Interviewer: The target is a PapD family chaperone from Escherichia coli: MTFIKGLPLMLLTISLGCNAAVQPDRTRIVFNANDKATSLRIENQSDKLPYLAYSWIENEKGEKSDALLVALPPIQRLEPKATSQVRVVKQASTTQLPGDRETLFFYNMREIPPAPDKSSDHAILQVAIQSRIKLFWRPAALRKKAGEKVELQLQVSQQGNQLTLKILPRII

The starting nanobody is: QVQLVESGGGLVQPRGSLRLSCAASGFTFRIDIMSWYRQAPGKEREMVSTINKSGSYINYSDSVKGRFTISRDNAKNTVYLHMNSLKPEDTAVYYCNAISPLTFPWGQGTQVTVSS

Predicted starting complex, target first:
Amino acid sequence: MTFIKGLPLMLLTISLGCNAAVQPDRTRIVFNANDKATSLRIENQSDKLPYLAYSWIENEKGEKSDALLVALPPIQRLEPKATSQVRVVKQASTTQLPGDRETLFFYNMREIPPAPDKSSDHAILQVAIQSRIKLFWRPAALRKKAGEKVELQLQVSQQGNQLTLKILPRII
Amino acid sequence: QVQLVESGGGLVQPRGSLRLSCAASGFTFRIDIMSWYRQAPGKEREMVSTINKSGSYINYSDSVKGRFTISRDNAKNTVYLHMNSLKPEDTAVYYCNAISPLTFPWGQGTQVTVSS
Repeated sequence: MTFIKGLPLMLLTISLGCNAAVQPDRTRIVFNANDKATSLRIENQSDKLPYLAYSWIENEKGEKSDALLVALPPIQRLEPKATSQVRVVKQASTTQLPGDRETLFFYNMREIPPAPDKSSDHAILQVAIQSRIKLFWRPAALRKKAGEKVELQLQVSQQGNQLTLKILPRII
Repeated sequence: QVQLVESGGGLVQPRGSLRLSCAASGFTFRIDIMSWYRQAPGKEREMVSTINKSGSYINYSDSVKGRFTISRDNAKNTVYLHMNSLKPEDTAVYYCNAISPLTFPWGQGTQVTVSS
């Protein structure tokens, strides 16, 4: 009879309530190709500290690039509890993107805390969190308007005893 | 791990010019944004100018636009601030800042004093 001296380390299952101080207002972004820009809100959730917000775009390969989409401003200060906007602006080269499917980008935002006050003589832990959000480039042919239904087009063909159904996206 | 050293500050007459330099050393290969800030006595530190790595984004505060020019030499990991038409209200400590994925270093500052 072997008793494991497993004192429960389970008291260390601390609930993970750690949130970024600066947070975007959404978890994905859609850029409709006919628009010149899209925007999102960012908010400093801290009631005490100002933060800088550093924004950039990654292409489909995960590389930082402003060749197609650019986040503006790339750096901005947010006072405690302040809300601001970031605009994603398209470049002329986006005309090279496919018209028949979405293209994946990423919007990134890194919060930058203020420097610690040097008059403090105790240990200070600062946490800086990066948000990485999928950013979908949506060609005009795939765009949905408010209140508009997207109807699937069915293509039916028959060869012998076989009936084939193809589902095609409707171009709007 | 990244160190920034400002230089080029000094005492100058109104309408004079100065060129500030900020040299980055250490782990510099990921530095993207470099900026100049300034802090006058009794005021908050304020952004003066910002430049990204490619030079495709450059910004100036309204108070310096048209008088100051930021430039960058990536081979030397150095950012410059050419300050022209200096005014007494430009008197401040000027700080360099860099932004990389891992660090947000500040320089020690360089004093610019414009006599009245």

Designer: All structures and effects on binding here are computed, not measured.

Interviewer: Numbering each chain sequentially, what happens with the binder changes Phe29Ser in CDR1, Lys53Arg in CDR2 and Ser100Glu in CDR3?

Designer: Predicted affinity increases, and this variant becomes the working design. Binder positions 29 and 53 make no lasting target contact before or after. Ser100 only grazes the target's Arg110, whereas Glu100 forms a backbone hydrogen bond with it. That may help, but the three changes come together, so none can take the credit.

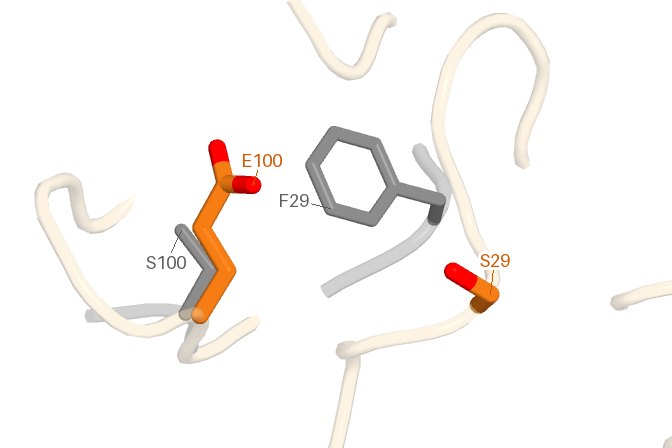
Ser100Glu and Phe29Ser, with old side chains gray and new ones orange; target residues, otherwise blue, are too distant to be drawn. Dashes in these pictures mark polar contacts in a single prediction; the discussion ignores those that don't recur across predictions.

Interviewer: What about Tyr57Pro in CDR2, with Pro101Ser and Phe104Thr in CDR3?

Designer: Predicted affinity decreases sharply. In the working design, Tyr57 rests on the target's Pro73 and Pro74, Pro101 has a backbone hydrogen bond to target Arg110, and Phe104 lies against target Arg110, Ile112 and Pro113. The variant has no reliable placement, so its contacts are unknown. Losing aromatic surface and relocating a proline could both matter.

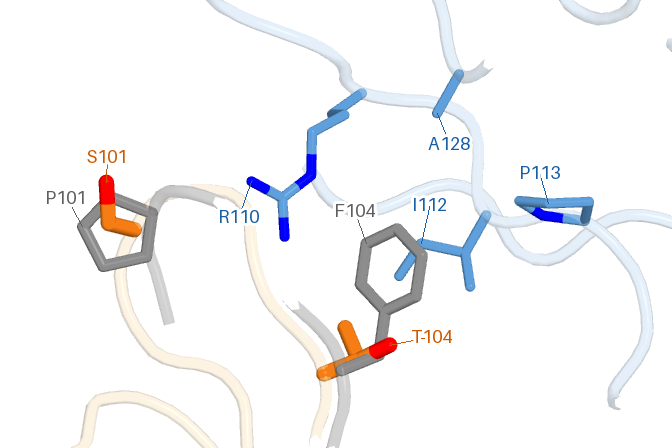
Phe104Thr and Pro101Ser laid onto the earlier pose, with target Arg110, Ile112 and Pro113.

Interviewer: And Phe104Asn alone?

Designer: It increases predicted affinity and is kept. Asn104 still touches the target's Ile112, and it hydrogen bonds to target Arg110, which the phenylalanine ring could only lean against. Binder Thr103 also gains a backbone hydrogen bond to that arginine, and binder Pro101 now meets target Trp56. A small polar amide seems to let CDR3 settle around the arginine.

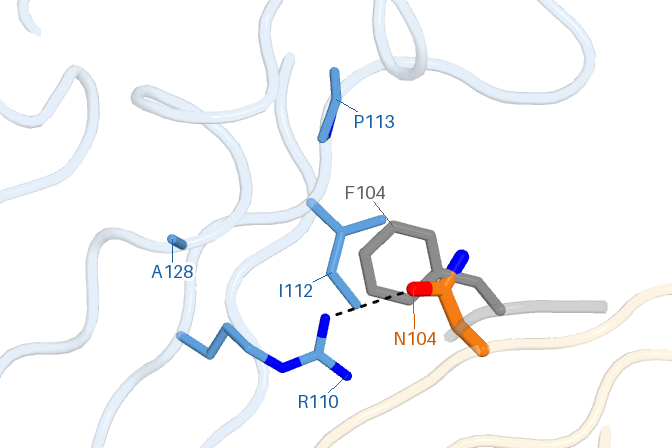
Phe104Asn beside target Arg110, Ile112 and Pro113.

Interviewer: How does Tyr57Leu fare?

Designer: There is a large decrease in predicted affinity, so tyrosine stays. It lies against the target's Leu72, Pro73 and Pro74, while the leucine variant cannot be placed with confidence. Aromatic faces stack well on proline rings, which suggests that being hydrophobic is not enough here.

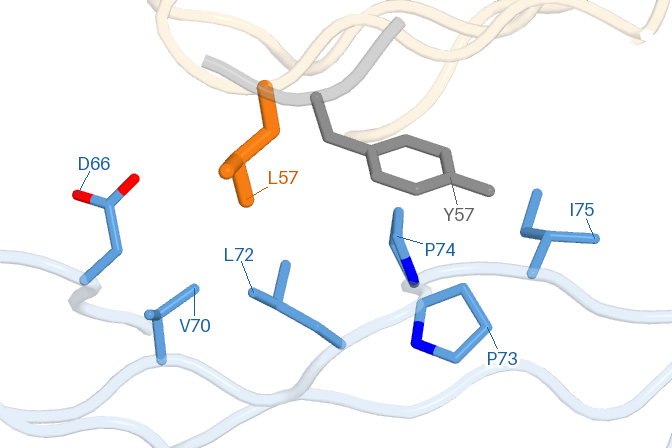
Tyr57Leu with target Leu72, Pro73, Pro74 and Ile75.

Interviewer: What does Glu100Ser, a return to the starting residue, do?

Designer: Predicted affinity decreases, and the working design keeps glutamate. Either residue makes the backbone hydrogen bond to target Arg110. With serine, however, binder Pro101 loses its contact with target Trp56, and binder Thr103 loses its backbone bond to the arginine. Glutamate may help position the surrounding loop in this setting.

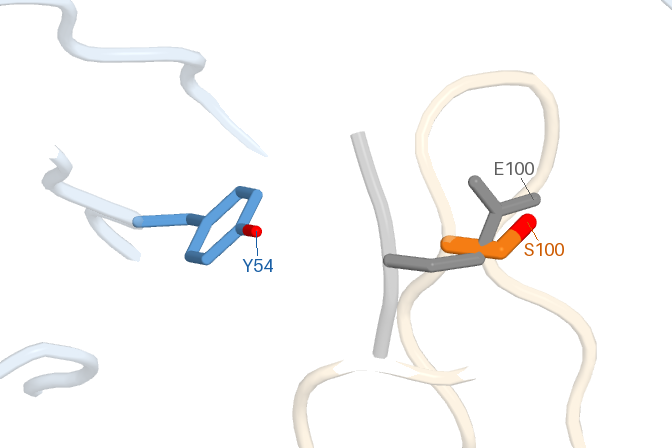
Glu100Ser with target Tyr54.

Interviewer: Suppose we combine Asp32Thr in CDR1, Tyr57Val in CDR2 and Leu102His in CDR3?

Designer: That decreases predicted affinity greatly, and none is kept. Binder Asp32 hydrogen bonds to target Tyr54 and forms a salt bridge with target Lys64, nestling against both. Threonine lacks the charge for that bridge, and valine lacks the ring that covers the target's prolines. Binder Leu102 only brushes target Arg110. With no dependable model of the new complex, the blame cannot be divided.

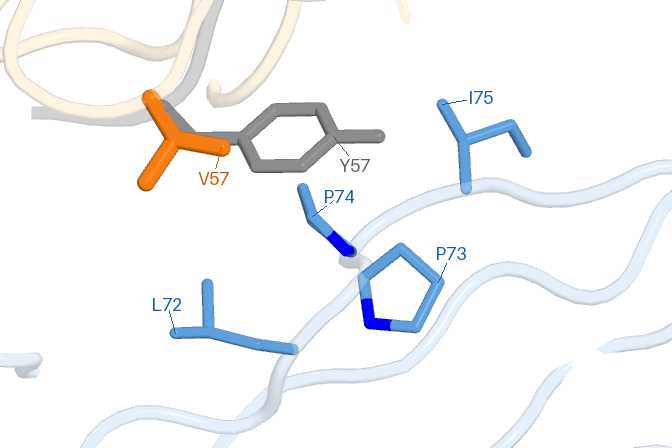
Tyr57Val overlaid on the earlier pose, with target Leu72, Pro73, Pro74 and Ile75.

Interviewer: What comes of Arg30Glu in CDR1, together with Tyr57Met and Leu102Trp?

Designer: A steep decrease in predicted affinity, which leaves the working design as it is. Binder Arg30 and Leu102 hardly reach the target's Lys64 and Arg110, respectively, whereas Tyr57 is seated on the target's proline patch. Losing that ring is a plausible cause, though the variant's position is too uncertain to show it.

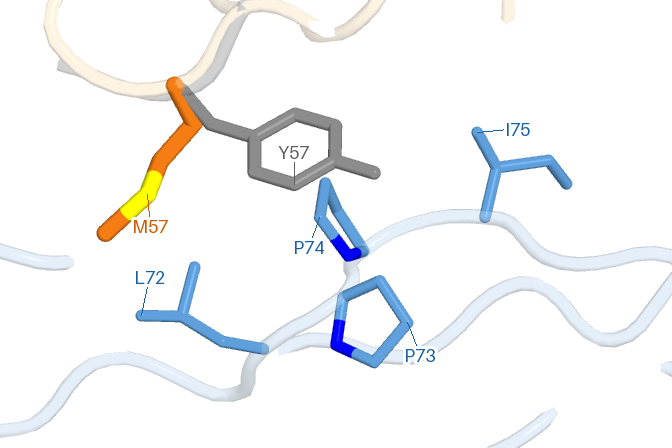
Tyr57Met set onto the earlier pose, near target Leu72, Pro73, Pro74 and Ile75.

Interviewer: And Ile33Pro in CDR1, with Ile99Pro and Leu102Tyr in CDR3?

Designer: Predicted affinity decreases markedly, so the variant is dropped. Pro33 retains the isoleucine's contacts with target Tyr54 and Pro74, and binder position 102 stays peripheral. But where Ile99 reaches target Tyr54, Ile75 and Ile112, Pro99 meets only Tyr54. The binder also shifts: its Asp32 loses the hydrogen bond and packing with target Tyr54 and the salt bridge to target Lys64, ending up near the target's like-charged Asp66. The prolines may distort the loops, with effects beyond their own sites.

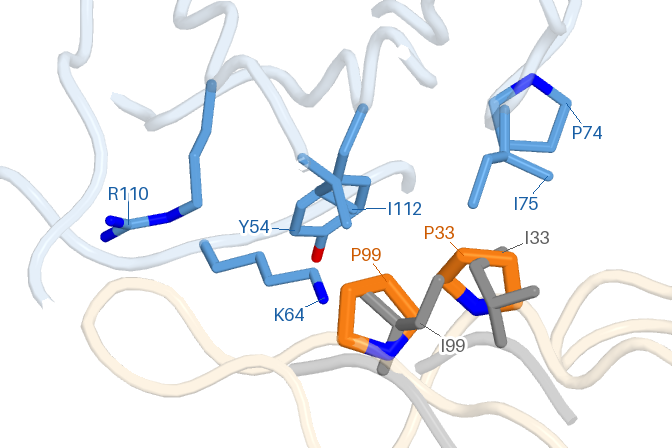
Ile33Pro and Ile99Pro among target Tyr54, Lys64, Pro74, Ile75 and Ile112.

Interviewer: How about Asp32Gly, Pro101Tyr and Asn104Lys?

Designer: Together they decrease predicted affinity by a wide margin and are set aside. No trustworthy arrangement emerges, so I can only reason from the old contacts. Glycine removes the carboxylate that pairs with target Lys64, tyrosine replaces a compact ring beside target Trp56, and lysine puts a positive charge where asparagine bonds to the positive target Arg110. Any of these could hurt.

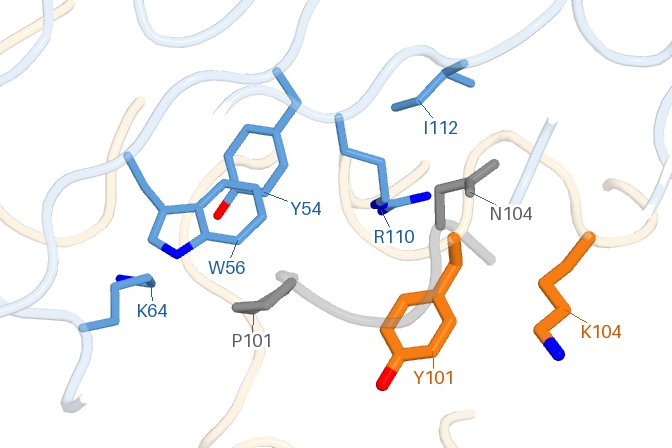
Pro101Tyr and Asn104Lys laid onto the earlier pose, with target Trp56, Lys64, Arg110 and Ile112.

Interviewer: What is the effect of Leu102Ser?

Designer: Predicted affinity increases, and Ser102 joins the working design. Both residues merely skim the target's Arg110, so the contacts do not explain the gain. Perhaps a small polar side chain suits a position where leucine has little to bury itself against.

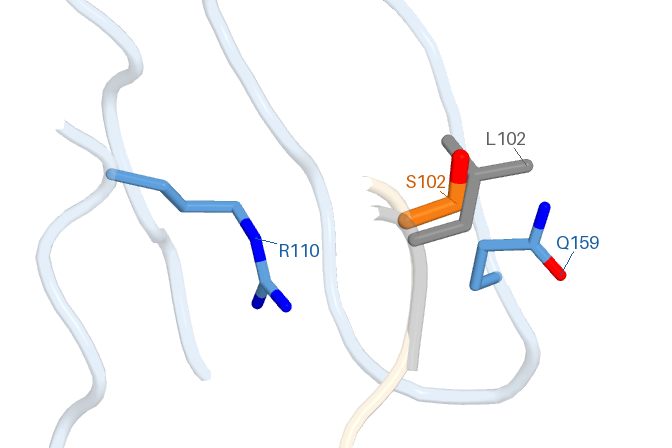
Leu102Ser with target Arg110 and Gln159.

Interviewer: And Ile33Glu?

Designer: This change strongly decreases predicted affinity and is not kept. Ile33 sits against the target's Tyr54 and Pro74, and with glutamate there is no convincing placement. A carboxylate probably pays too much for shedding water beside those largely nonpolar rings.

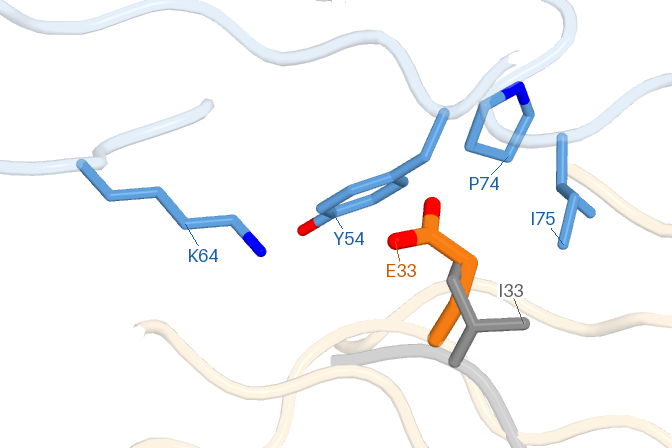
Ile33Glu near target Tyr54, Lys64, Pro74 and Ile75.

Interviewer: With Ser102 now in the binder, what does Tyr57Leu give?

Designer: Again, predicted affinity decreases sharply, and tyrosine remains. Its fit against target Leu72, Pro73 and Pro74 gives way to an unresolved complex. The change in CDR3 apparently does not make the CDR2 ring dispensable.

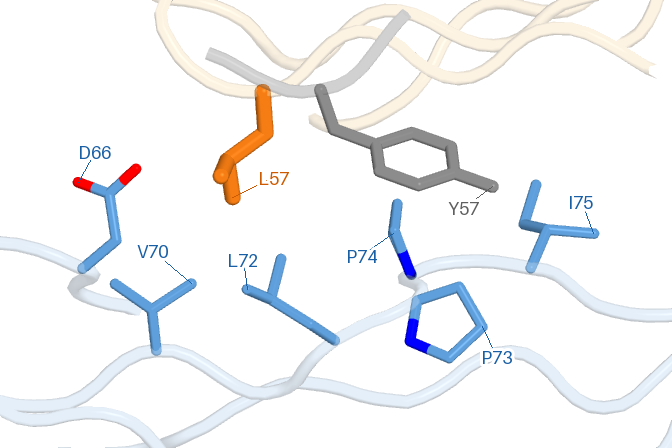
Tyr57Leu alongside target Leu72, Pro73, Pro74 and Ile75.

Interviewer: What about Tyr57Met by itself?

Designer: The decrease in predicted affinity is large, so it is discarded. Methionine is flexible and hydrophobic, but it offers no flat face to the target prolines that tyrosine covers, and the variant has no clear seat. This change is therefore harmful in the predictions even without its earlier companions, Arg30Glu and Leu102Trp.

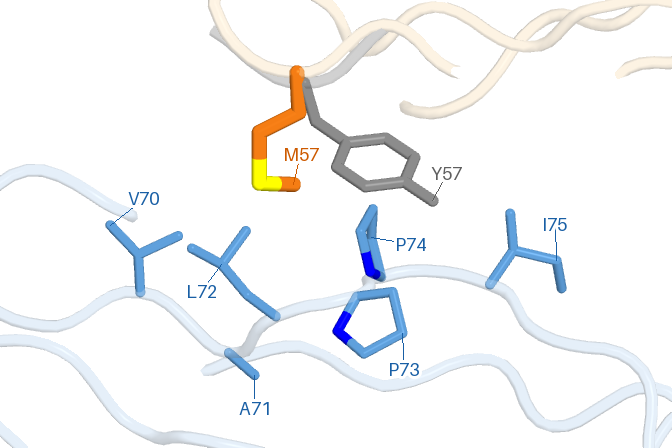
Tyr57Met superimposed on the earlier pose, with target residues Val70 through Ile75.

Interviewer: And Tyr57Arg?

Designer: Predicted affinity decreases heavily, and the working design stands. Arginine has a planar tip, but its charge probably suits the target's nonpolar Leu72, Pro73 and Pro74 much less than tyrosine's ring does. Its own contacts cannot be assigned reliably.

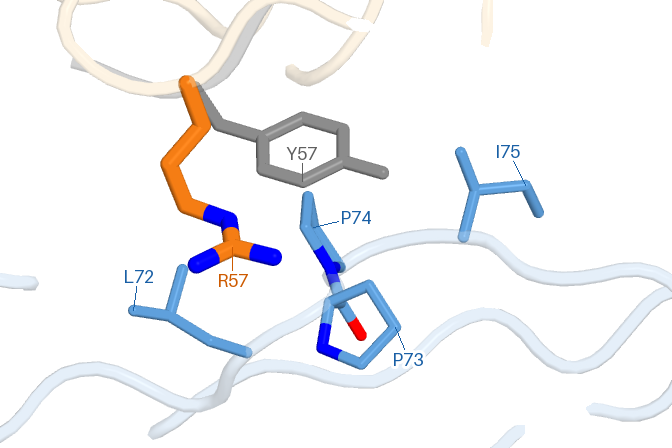
Tyr57Arg laid onto the earlier pose, beside target Leu72, Pro73, Pro74 and Ile75.

Interviewer: How do Ile33Thr, Glu100Met and Pro101Leu do together?

Designer: They bring a major decrease in predicted affinity and are left behind. Threonine offers less nonpolar surface where Ile33 meets target Tyr54 and Pro74. Binder Glu100 and Pro101 both have backbone hydrogen bonds to target Arg110, and the proline by now touches target Tyr54, Trp56 and Lys64. Replacing them may unsettle the loop, but the variant's placement is uncertain and no change is isolated.

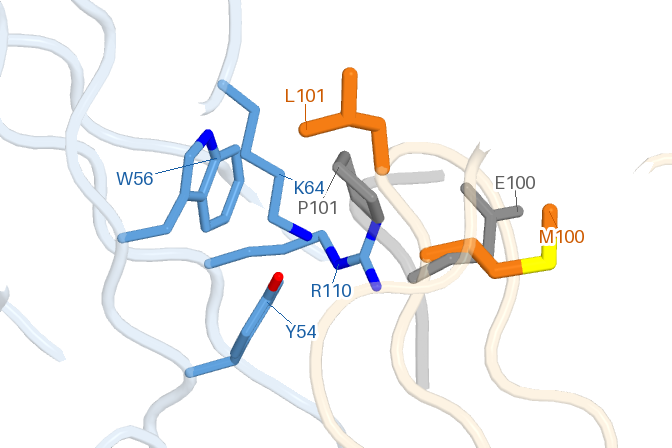
Pro101Leu and Glu100Met with target Tyr54, Trp56, Lys64 and Arg110.

Interviewer: What happens with Ser29Glu in CDR1?

Designer: Predicted affinity is essentially unchanged, and serine stays. Neither residue has a persistent contact with the target, so the added charge presumably has little to act on.

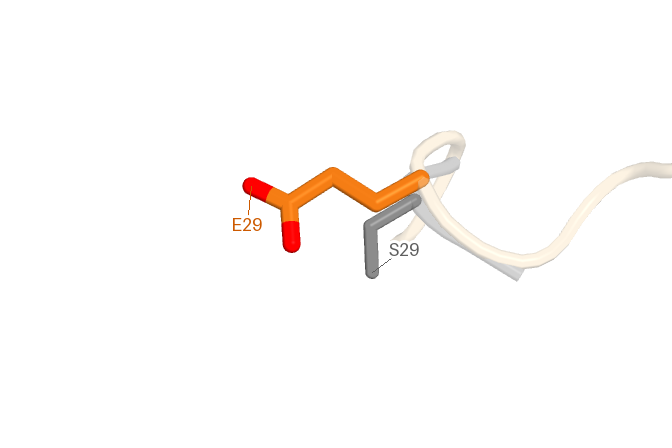
Ser29Glu, with no target residue near enough to be drawn.

Interviewer: And Ile33Leu, Tyr57Trp and Glu100Ser?

Designer: Predicted affinity increases, and all three enter the working design. Leu33 keeps the contacts with target Tyr54 and Pro74 and adds target Ile75. Trp57 stays on the target's Pro73 and Pro74 while exchanging target Leu72 for Ile75. Ser100 preserves the backbone hydrogen bond to target Arg110. Fuller packing around that isoleucine may explain the gain, though no change is isolated here. Glu100Ser alone decreased predicted affinity earlier, so it may simply be carried along.

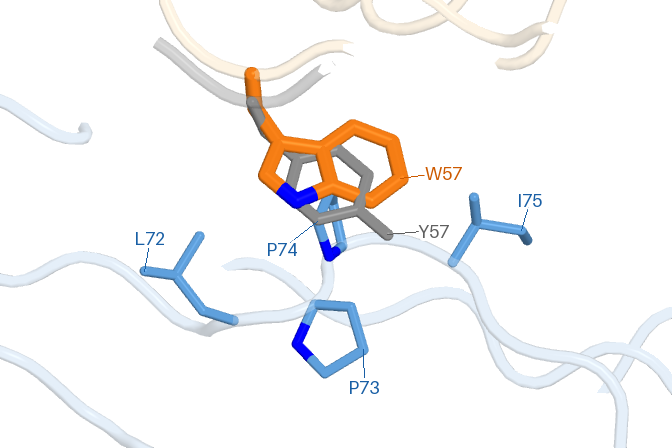
Tyr57Trp with target Leu72, Pro73, Pro74 and Ile75.

Interviewer: Which design comes out best overall?

Designer: That working design, whose sequence is: QVQLVESGGGLVQPRGSLRLSCAASGFTSRIDLMSWYRQAPGKEREMVSTINRSGSWINYSDSVKGRFTISRDNAKNTVYLHMNSLKPEDTAVYYCNAISPSTNPWGQGTQVTVSS

It carries Phe29Ser, Ile33Leu, Lys53Arg, Tyr57Trp, Leu102Ser and Phe104Asn, with position 100 back at serine. Predicted affinity increases greatly over the start, and the interface is modelled with confidence.

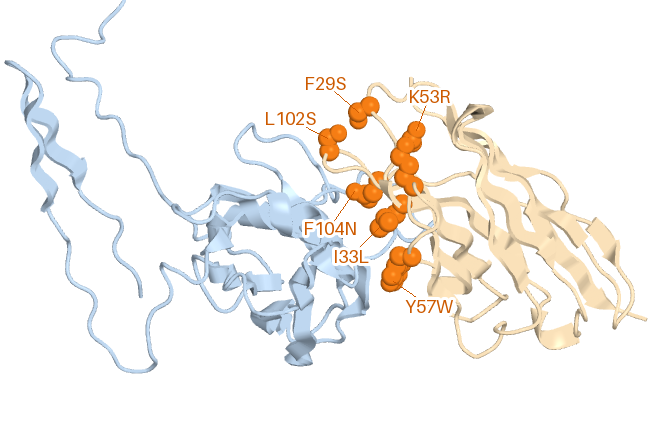
The whole final complex, with the target pale blue, the binder pale orange and side chains that differ from the start as orange spheres.

Interviewer: So what does this target want from a binder?

Designer: The predictions favor an aromatic residue, tyrosine or tryptophan, at binder position 57, over the target's Pro73 and Pro74. They also favor branched hydrophobic side chains: isoleucine or leucine at binder position 33 and isoleucine at 99, which between them cover target Tyr54, Pro74, Ile75 and Ile112.

Polar contacts complete the interface. Binder Asp32 engages target Tyr54 and Lys64, although it is never changed alone. The target's Arg110 makes backbone hydrogen bonds with binder residues 100, 101 and 103 and a hydrogen bond with Asn104, where the small amide is preferred to phenylalanine. Binder Pro101 rests on target Trp56 and Lys64, and serine is preferred to leucine at neighboring position 102. From the framework, Glu44 forms a salt bridge with target Arg77 and Trp106 touches target Ala115, though neither is varied.

The predictions argue against leucine, methionine or arginine at binder position 57 and against a negative charge at 33. Less firmly, since those changes come in groups, they discourage prolines at 33 and 99, lysine at 104, and replacing Asp32 or Pro101.